The target is a DUF2218 domain-containing protein from Roseicella.

Target sequence: MPAPQSQGAQDQGAPNQEASAEARVPTAMAGRYLTQLCKHFGHRVPTGIEDGRGWIAFQGGGCTLETDGDSLVMRIAAEDAASLARLEEVAASHLQRFAFRETLQIAWQPVG

Starting nanobody sequence: QVQLVESGGGSVQAGGSLRLSCAASGSISSIKSMAWFRQAPGKGREGVAVISNGKGYLDAVKGRFTISQDNAKNTLYLQMNSLKPEDTAMYYCAASPLYLRREILKNPQFIQYWGQGTQVTVSS

Backbone model:
């Protein structure tokens, strides 16, 4: 089990700036792209794929990936809005690079 | 693979206390956050408490519930005091490879591993 990064850390009323977003990307290649994204980033950060779901533990946040029919669903959560925007761009730009043979529609929507 | 096994559920009267435990095993080095969720009949899963690089709680349980962990035993705990009938639910242990607090509680889709749940019933 992971230990807390700071001993004695408490929710002491500091504002929570965490934010999240989701992109549902129509593509028949959803499973292939999920695997490519996780393997690519796995060279630099922890990643994994289990039961058809992927995850990427970016600095400042993370991304989960799953297939839903003919769509790739990417969800990003980050420590603040600036980190969220950065991770959205990182994920989207790499996905577009892998999908050089098709035009993908990647649109991020707030979650919750 | 990570496996999570809850215990400690049961029936108590309002005002009582229970302590839930969750034993984690398997590839646990990848886990960065752990949490308790609950699900009342007819409702979705609701995040109750999270521990990562800090702790977070659902407003309705703040001051009554305490999340903690014992890394030597790979065990997560939820101490539930001053229980109310509205706390009645199936309680689930949850684990995520992501290092977040509030987004984990709000969004079960960030959870990678779930336990099978332990029932808590609080009667008036």
């Amino acid at each position: 089990m992971p230990a807390p990064q700071s001993q004695g850390a408490q929710d002491q009323g500091a504002p929570n700036q965490e934010a999240s977003a989701e992109a549902r990307v129509p593509t028949a290649m959803a499973g292939r792209y999920l695997t490519q994204l996780c393997k690519h980033f796995g060279h630099r950060v922890p990643t994994g794929i289990e039961d058809g779901r992927g995850w990427i533990a970016f600095q400042g946040g993370g991304c989960t990936l799953e297939t839903d029919g003919d769509s790739l669903v990417m969800r990003i959560a980050a420590e603040d809005a600036a980190s969220l925007a950065r991770l959205e761009e990182v994920a989207a730009s790499h996905l577009q690079r892998f999908a050089f043979r098709e035009t993908l529609q990647i649109a991020w929507q707030p979650v919750g | 693979q990570v496996q999570l096994v809850e215990s400690g559920g049961g029936s108590v009267q309002a005002g009582g206390s229970l302590r839930l435990s969750c034993a984690a095993s398997g590839s646990i080095s990848s886990i960065k956050s752990m949490a308790w969720f609950r699900q009342a009949p007819g409702k979705g899963r609701e995040g109750v408490a999270v521990i990562s690089n800090g702790k977070g709680y659902l407003d309705a349980v703040k001051g009554r519930f305490t999340i903690s962990q014992d890394n030597a035993k790979n065990t997560l705990y939820l101490q539930m005091n001053s229980l109310k009938p509205e706390d009645t639910a199936m309680y689930y242990c949850a684990a995520s490879p992501l290092y977040l607090r509030r987004e984990i509680l709000k969004n079960p889709q960030f959870i990678q591993y779930w336990g099978q749940g332990t029932q808590v019933t609080v009667s008036s």

All structures and binding effects here are computed predictions, not experimental measurements.

Problem: The binder's Lys106, in CDR3, has no steady contact with the target. Is predicted binding gained or reduced with K106R?

Solution: Reduced, so the starting design stays. Arg106 forms a hydrogen bond to the backbone of target Gly112, an added contact that does not explain the decline.

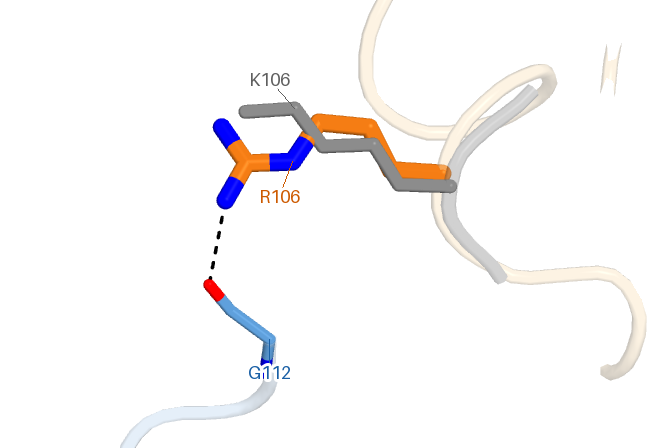
K106R beside target Gly112, with the old side chain gray, the new one orange and the target blue. Each close-up shows one of several predicted models, with close polar atoms joined by dashes; the text counts only contacts that most of the models share.

Problem: In CDR3, binder Glu103 lies against target Glu18, Ala19, Ser20 and Ala77, hydrogen-bonding to Ser20 and, through its backbone, Glu18. Binder Gln109 touches target Arg75 and makes a backbone hydrogen bond to Arg53. Following E103A and Q109S, how does binding compare with the start?

Solution: It is predicted to be better, and both swaps are kept. Ala103 retains only the backbone bond, while Ser109 preserves both contacts. Removing a negative charge near target Glu18 plausibly relieves repulsion, though neither swap is tested alone.

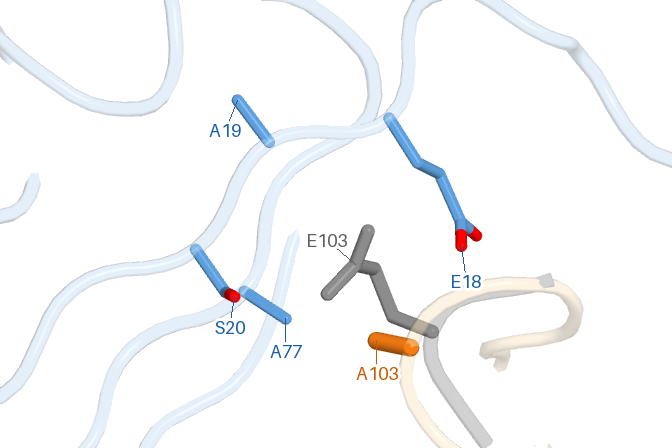
E103A with target Glu18, Ala19, Ser20 and Ala77.

Problem: Binder Ser33 in CDR1 has no steady partner, while Phe110 in CDR3 rests on target Ser20, Thr64, Arg75, Ile76 and Ala77. If S33R and F110H were made, would binding suffer?

Solution: Yes, predicted binding would suffer greatly, and the pair is dropped. Arg33 finds no partner, and His110 keeps only target Arg75. Lost hydrophobic packing is a likely cause, although Arg33 may contribute.

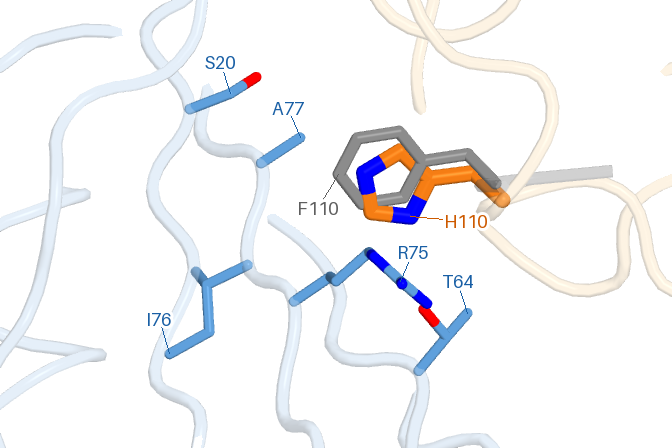
F110H with target Ser20, Thr64, Arg75, Ile76 and Ala77.

Problem: Binder Lys55 in CDR2 grazes target Asp11, Gln12 and Ala14. Is the K55H mutant affinity-enhancing, affinity-reducing or neutral?

Solution: Neutral in the prediction, and not kept. The pose shifts and His55 has no lasting contact, suggesting that the lysine's glancing contacts add little.

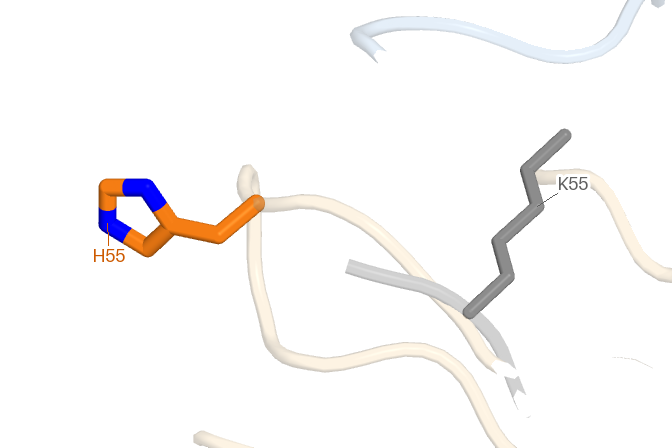
K55H, with the old binder laid onto the new pose.

Problem: Binder Ser52 in CDR2 just reaches target Ala3. How would you characterise the impact of S52R on the bound state?

Solution: The modelled complex is destabilised, so serine stays. Arg52 only brushes target Pro2 and Asp11, while binder Arg102 and Phe110 lose packing on target Glu18 and Ser20, respectively. The long, charged side chain may be awkward to accommodate.

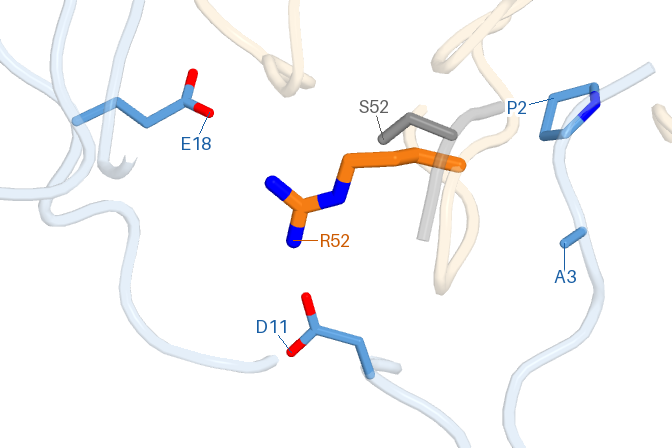
S52R with target Pro2, Ala3, Asp11 and Glu18.

Problem: Binder Arg102 in CDR3 leans on target Glu18 and makes a backbone hydrogen bond to it. What happens to binding in the R102K mutant?

Solution: It is expected to stay put, and arginine remains. Lys102 reproduces both contacts, as seems reasonable for another long, positive residue.

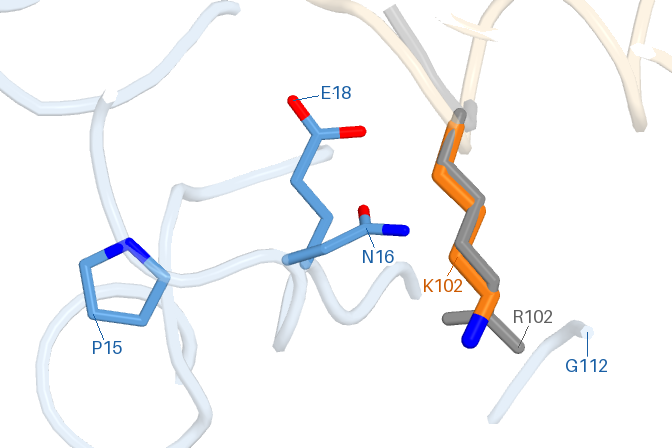
R102K with target Pro15, Asn16, Glu18 and Gly112.

Problem: In CDR3, binder Ile111 makes a backbone hydrogen bond to target Arg53, and binder Tyr113 touches and hydrogen-bonds to target Glu50. Is binding gained or reduced with I111E and Y113N?

Solution: Reduced, by prediction, so neither is kept. Glu111 holds the backbone bond, but Asn113 hardly reaches target Glu50. Either the new negative charge or the lost tyrosine contacts could be responsible.

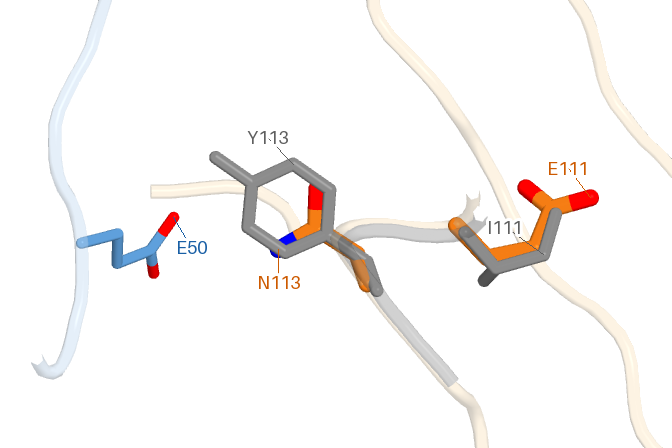
I111E and Y113N with target Glu50.

Problem: Binder Phe110 spans target Ser20, Thr64, Arg75, Ile76 and Ala77. Following F110L, how does the mutant compare with the best design so far?

Solution: It is predicted to bind far worse and is discarded. Leu110 touches only target Ala77. Hydrophobicity alone seems insufficient: this patch apparently needs the broad, nonpolar ring that neither leucine nor histidine supplies.

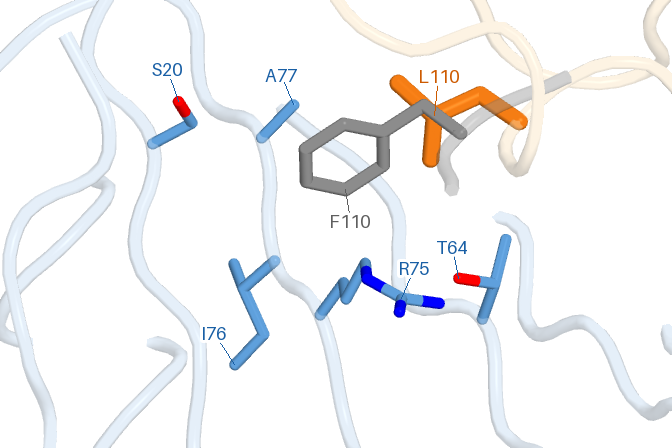
F110L with target Ser20, Thr64, Arg75, Ile76 and Ala77.

Problem: Binder Ile28 in CDR1 shares a backbone-to-backbone hydrogen bond with target Met1. If I28V were made, would binding suffer?

Solution: No, computed binding would hold steady, and isoleucine stays. Val28 loses the bond, while binder Lys55 picks up target Gln10. A bond to the possibly mobile chain end may be worth little.

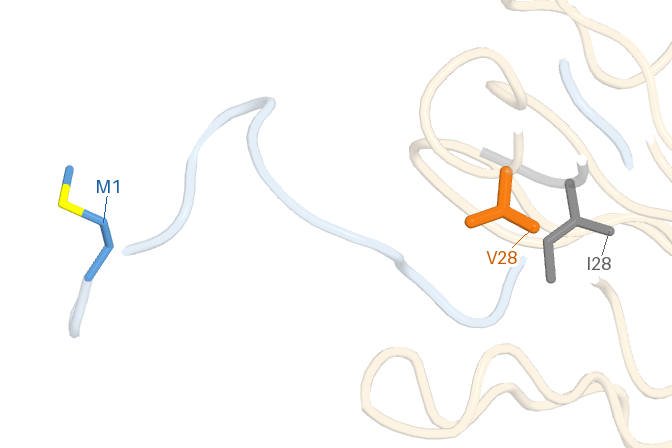
I28V with target Met1.

Problem: Binder Ile111 meets the target only through its backbone bond to Arg53. Would you classify I111S as affinity-enhancing, affinity-reducing or neutral?

Solution: Affinity-enhancing in the model, and carried forward. Ser111 only skims target Arg53, but binder Ser109 gains a hydrogen bond to target Arg75, and binder Phe110 leaves target Ser20. A small, uncharged residue may let the loop settle more favorably.

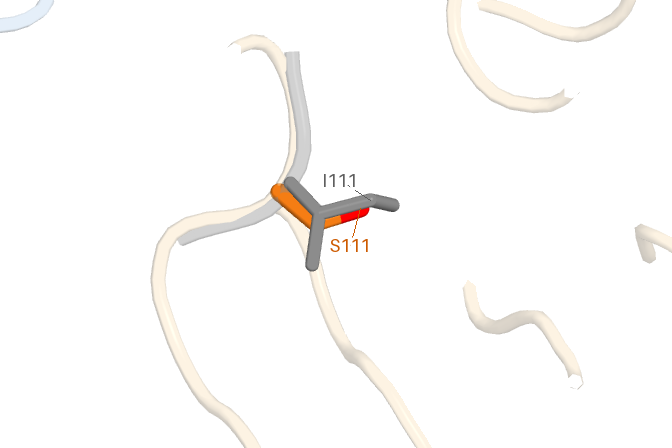
I111S in close-up.

Problem: Binder Asn53 in CDR2 sits against target Gln5. What impact does N53H have on the bound state?

Solution: Its predicted stability is essentially unaltered, so asparagine stays. His53 makes only faint contact with target Gln5, suggesting that this packing matters little.

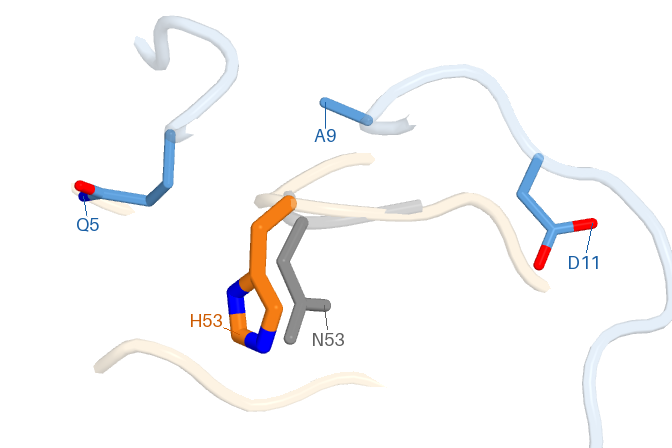
N53H with target Gln5, Ala9 and Asp11.

Problem: Binder Tyr113 hydrogen-bonds to target Glu50. What happens to binding in the Y113S mutant?

Solution: Predicted binding stays about level, and the swap is not adopted. Ser113 has no steady contact, so the bond appears dispensable. This points toward Glu111 in the earlier I111E and Y113N loss, although both the background and the replacement differ.

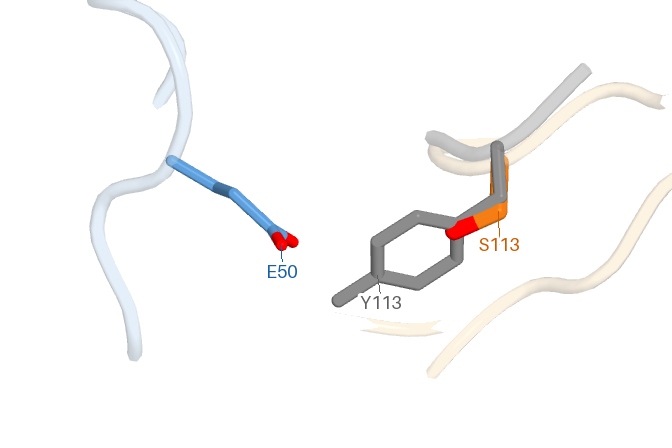
Y113S with target Glu50.

Problem: Binder Ile28 has its backbone bond to target Met1, and binder Leu98 in CDR3 nestles against target Ala57 and Gly62. Is binding gained or reduced with I28L and L98I?

Solution: Predicted binding is reduced, and both are dropped. Leu28 loses its bond, Ile98 keeps only target Gly62, and binder Ser109 and Tyr113 also lose contacts. Isoleucine's branch near the backbone may fit poorly, but the two effects are not separated.

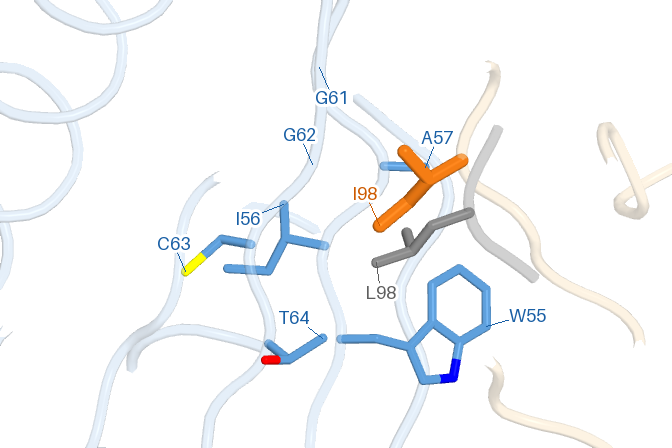
L98I with target Trp55 to Ala57 and Gly61 to Thr64.

Problem: Binder Pro97 in CDR3 rests on target Trp55. Following P97H, how does the mutant compare with the best design so far?

Solution: It is predicted to bind better and takes that design's place. His97 still lies against target Trp55, although binder Ser109 loses hydrogen bonds to target Arg53 and Arg75. An aromatic ring may suit the tryptophan better, or removing proline may free the loop.

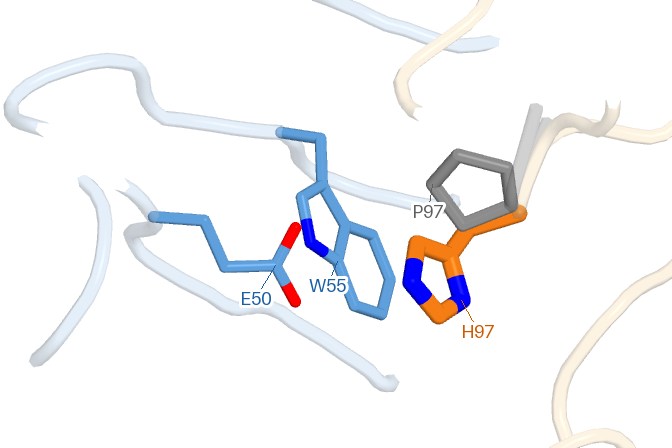
P97H with target Glu50 and Trp55.

Problem: Binder Asn107 in CDR3 lightly brushes target Arg75. If N107S were made, would binding suffer?

Solution: No, it is expected to hold steady, and asparagine remains. Ser107 has no stable partner, and binder Arg102 loses a hydrogen bond to the backbone of target Gly112. Both contacts seem peripheral.

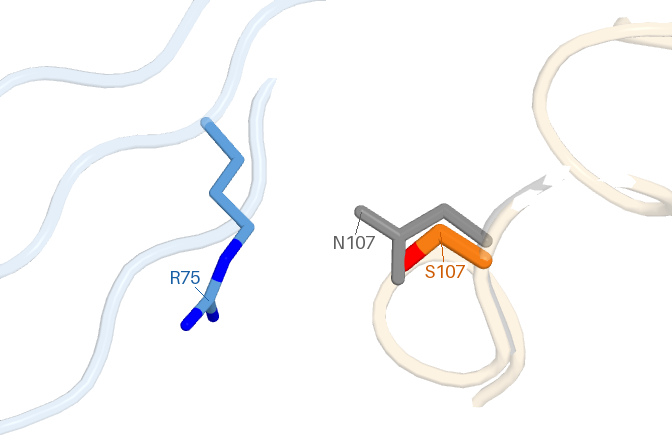
N107S with target Arg75.

Problem: Binder Leu98 contacts target Ala57 and Gly62. Is the L98W mutant affinity-enhancing, affinity-reducing or neutral?

Solution: Strongly affinity-reducing in the prediction, so leucine stays. Trp98 covers target Trp55, Ile56, Ala57, Gly61 and Gly62, and hydrogen-bonds to the Gly61 backbone. However, the pose shifts, and binder Ser109 and Phe110 lose packing on target Arg75 and Ile76, respectively. The bulky ring probably gains its contacts by displacing the rest of the loop.

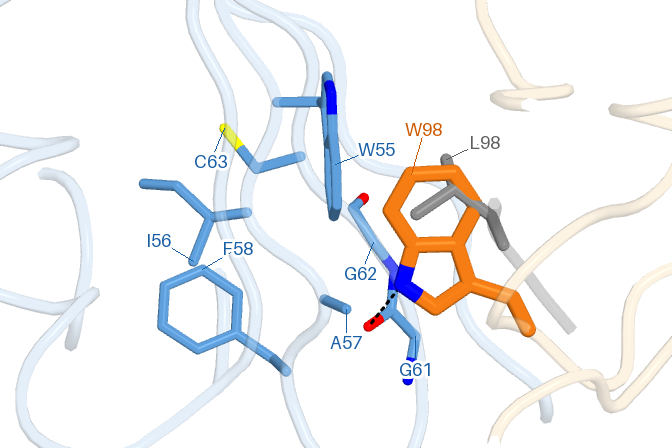
L98W with target Trp55 to Phe58 and Gly61 to Cys63.

Problem: Binder Ile31 in CDR1 touches target Pro2, and binder Gln112 in CDR3 touches target Trp55. How do I31Y and Q112K affect the bound state?

Solution: The modelled complex is greatly destabilised, and the pair is rejected. Neither new residue holds a contact, the pose moves, and binder Met34 and Asn74 leave target Met1. Tyrosine's bulk, lysine's charge or both may disrupt the fit.

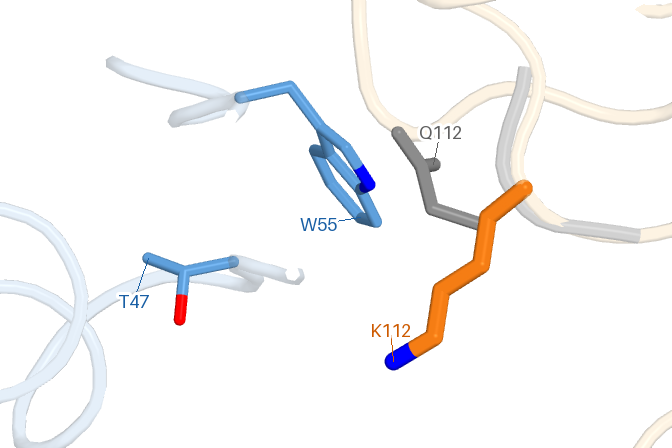
Q112K with target Thr47 and Trp55, the old binder laid onto the new pose.

Problem: Binder Gly54 in CDR2 grazes target Gln10, while binder Arg102 lies against target Glu18 and hydrogen-bonds to both it and Gly112. What happens to binding with G54S and R102I?

Solution: It is predicted to change little, and neither is kept. The pose shifts and Ser54 has no steady partner. Ile102 touches target Asn16 and retains its backbone bond to Glu18, while binder Lys106 takes over the bond to target Gly112. The arginine side chain appears replaceable.

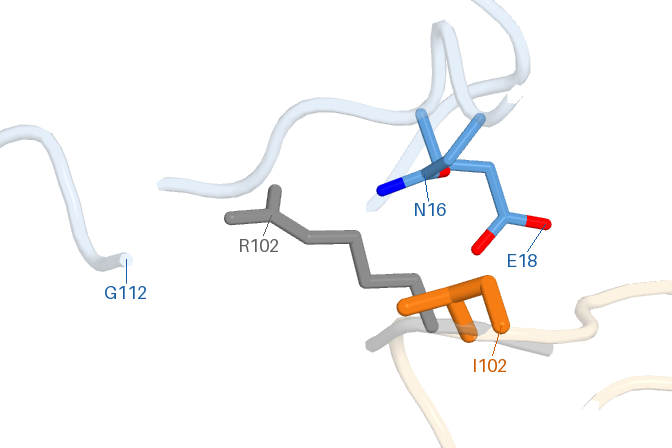
R102I with target Asn16, Glu18 and Gly112.

Problem: Binder Arg101 in CDR3 makes a backbone hydrogen bond to target Glu18. Is binding gained or reduced with R101G?

Solution: Neither; computed binding is about the same, and arginine stays. Gly101 makes the same bond, which needs no side chain, and this probably explains the tolerance.

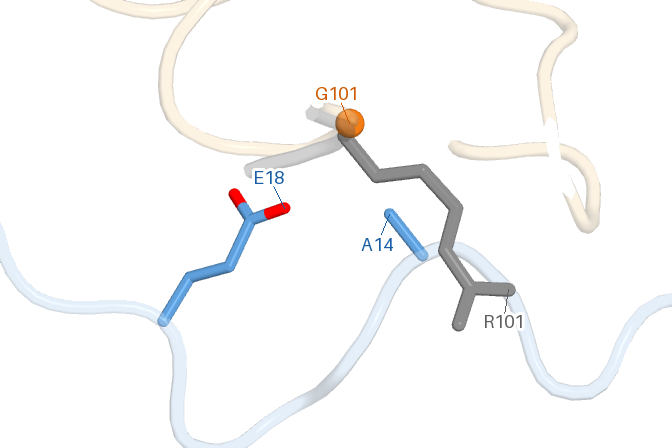
R101G with target Ala14 and Glu18.

The best design overall carries E103A, Q109S, I111S and P97H. It is predicted to bind far better than the start, with a confidently modelled interface.

Final sequence: QVQLVESGGGSVQAGGSLRLSCAASGSISSIKSMAWFRQAPGKGREGVAVISNGKGYLDAVKGRFTISQDNAKNTLYLQMNSLKPEDTAMYYCAASHLYLRRAILKNPSFSQYWGQGTQVTVSS

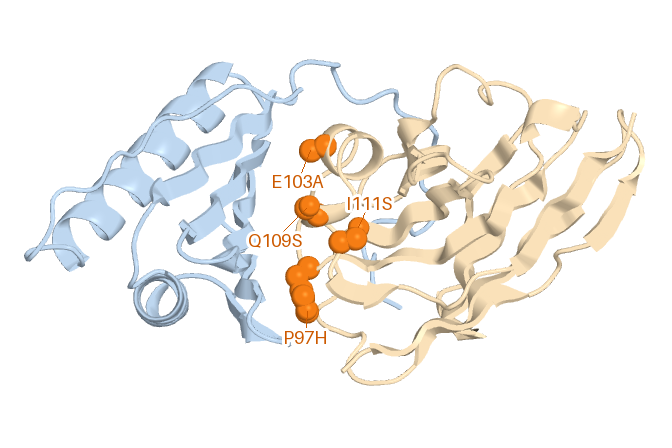
The final complex, with the target pale blue, the binder pale orange and the changed side chains as orange spheres.

The predictions favor an interface carried by CDR3. They prefer phenylalanine's broad, nonpolar ring at binder position 110, over target Thr64 and Arg75 to Ala77; leucine at 98, against target Ala57 and Gly62; and histidine over proline at 97, beside target Trp55. Binder positions 101 to 103 hold target Glu18 through their backbone, and 101 and 102 tolerate quite different side chains. Small, uncharged residues are favored at 111 and, tested together, at 103 and 109.

The predictions argue against shrinking binder Phe110, enlarging Leu98 to tryptophan, placing arginine at 52 or 106, or combining I31Y with Q112K. Less certainly, they disfavor acidic residues at 103 and 111. Extra contacts alone do not ensure better predicted binding, particularly when they come with a shift in the pose.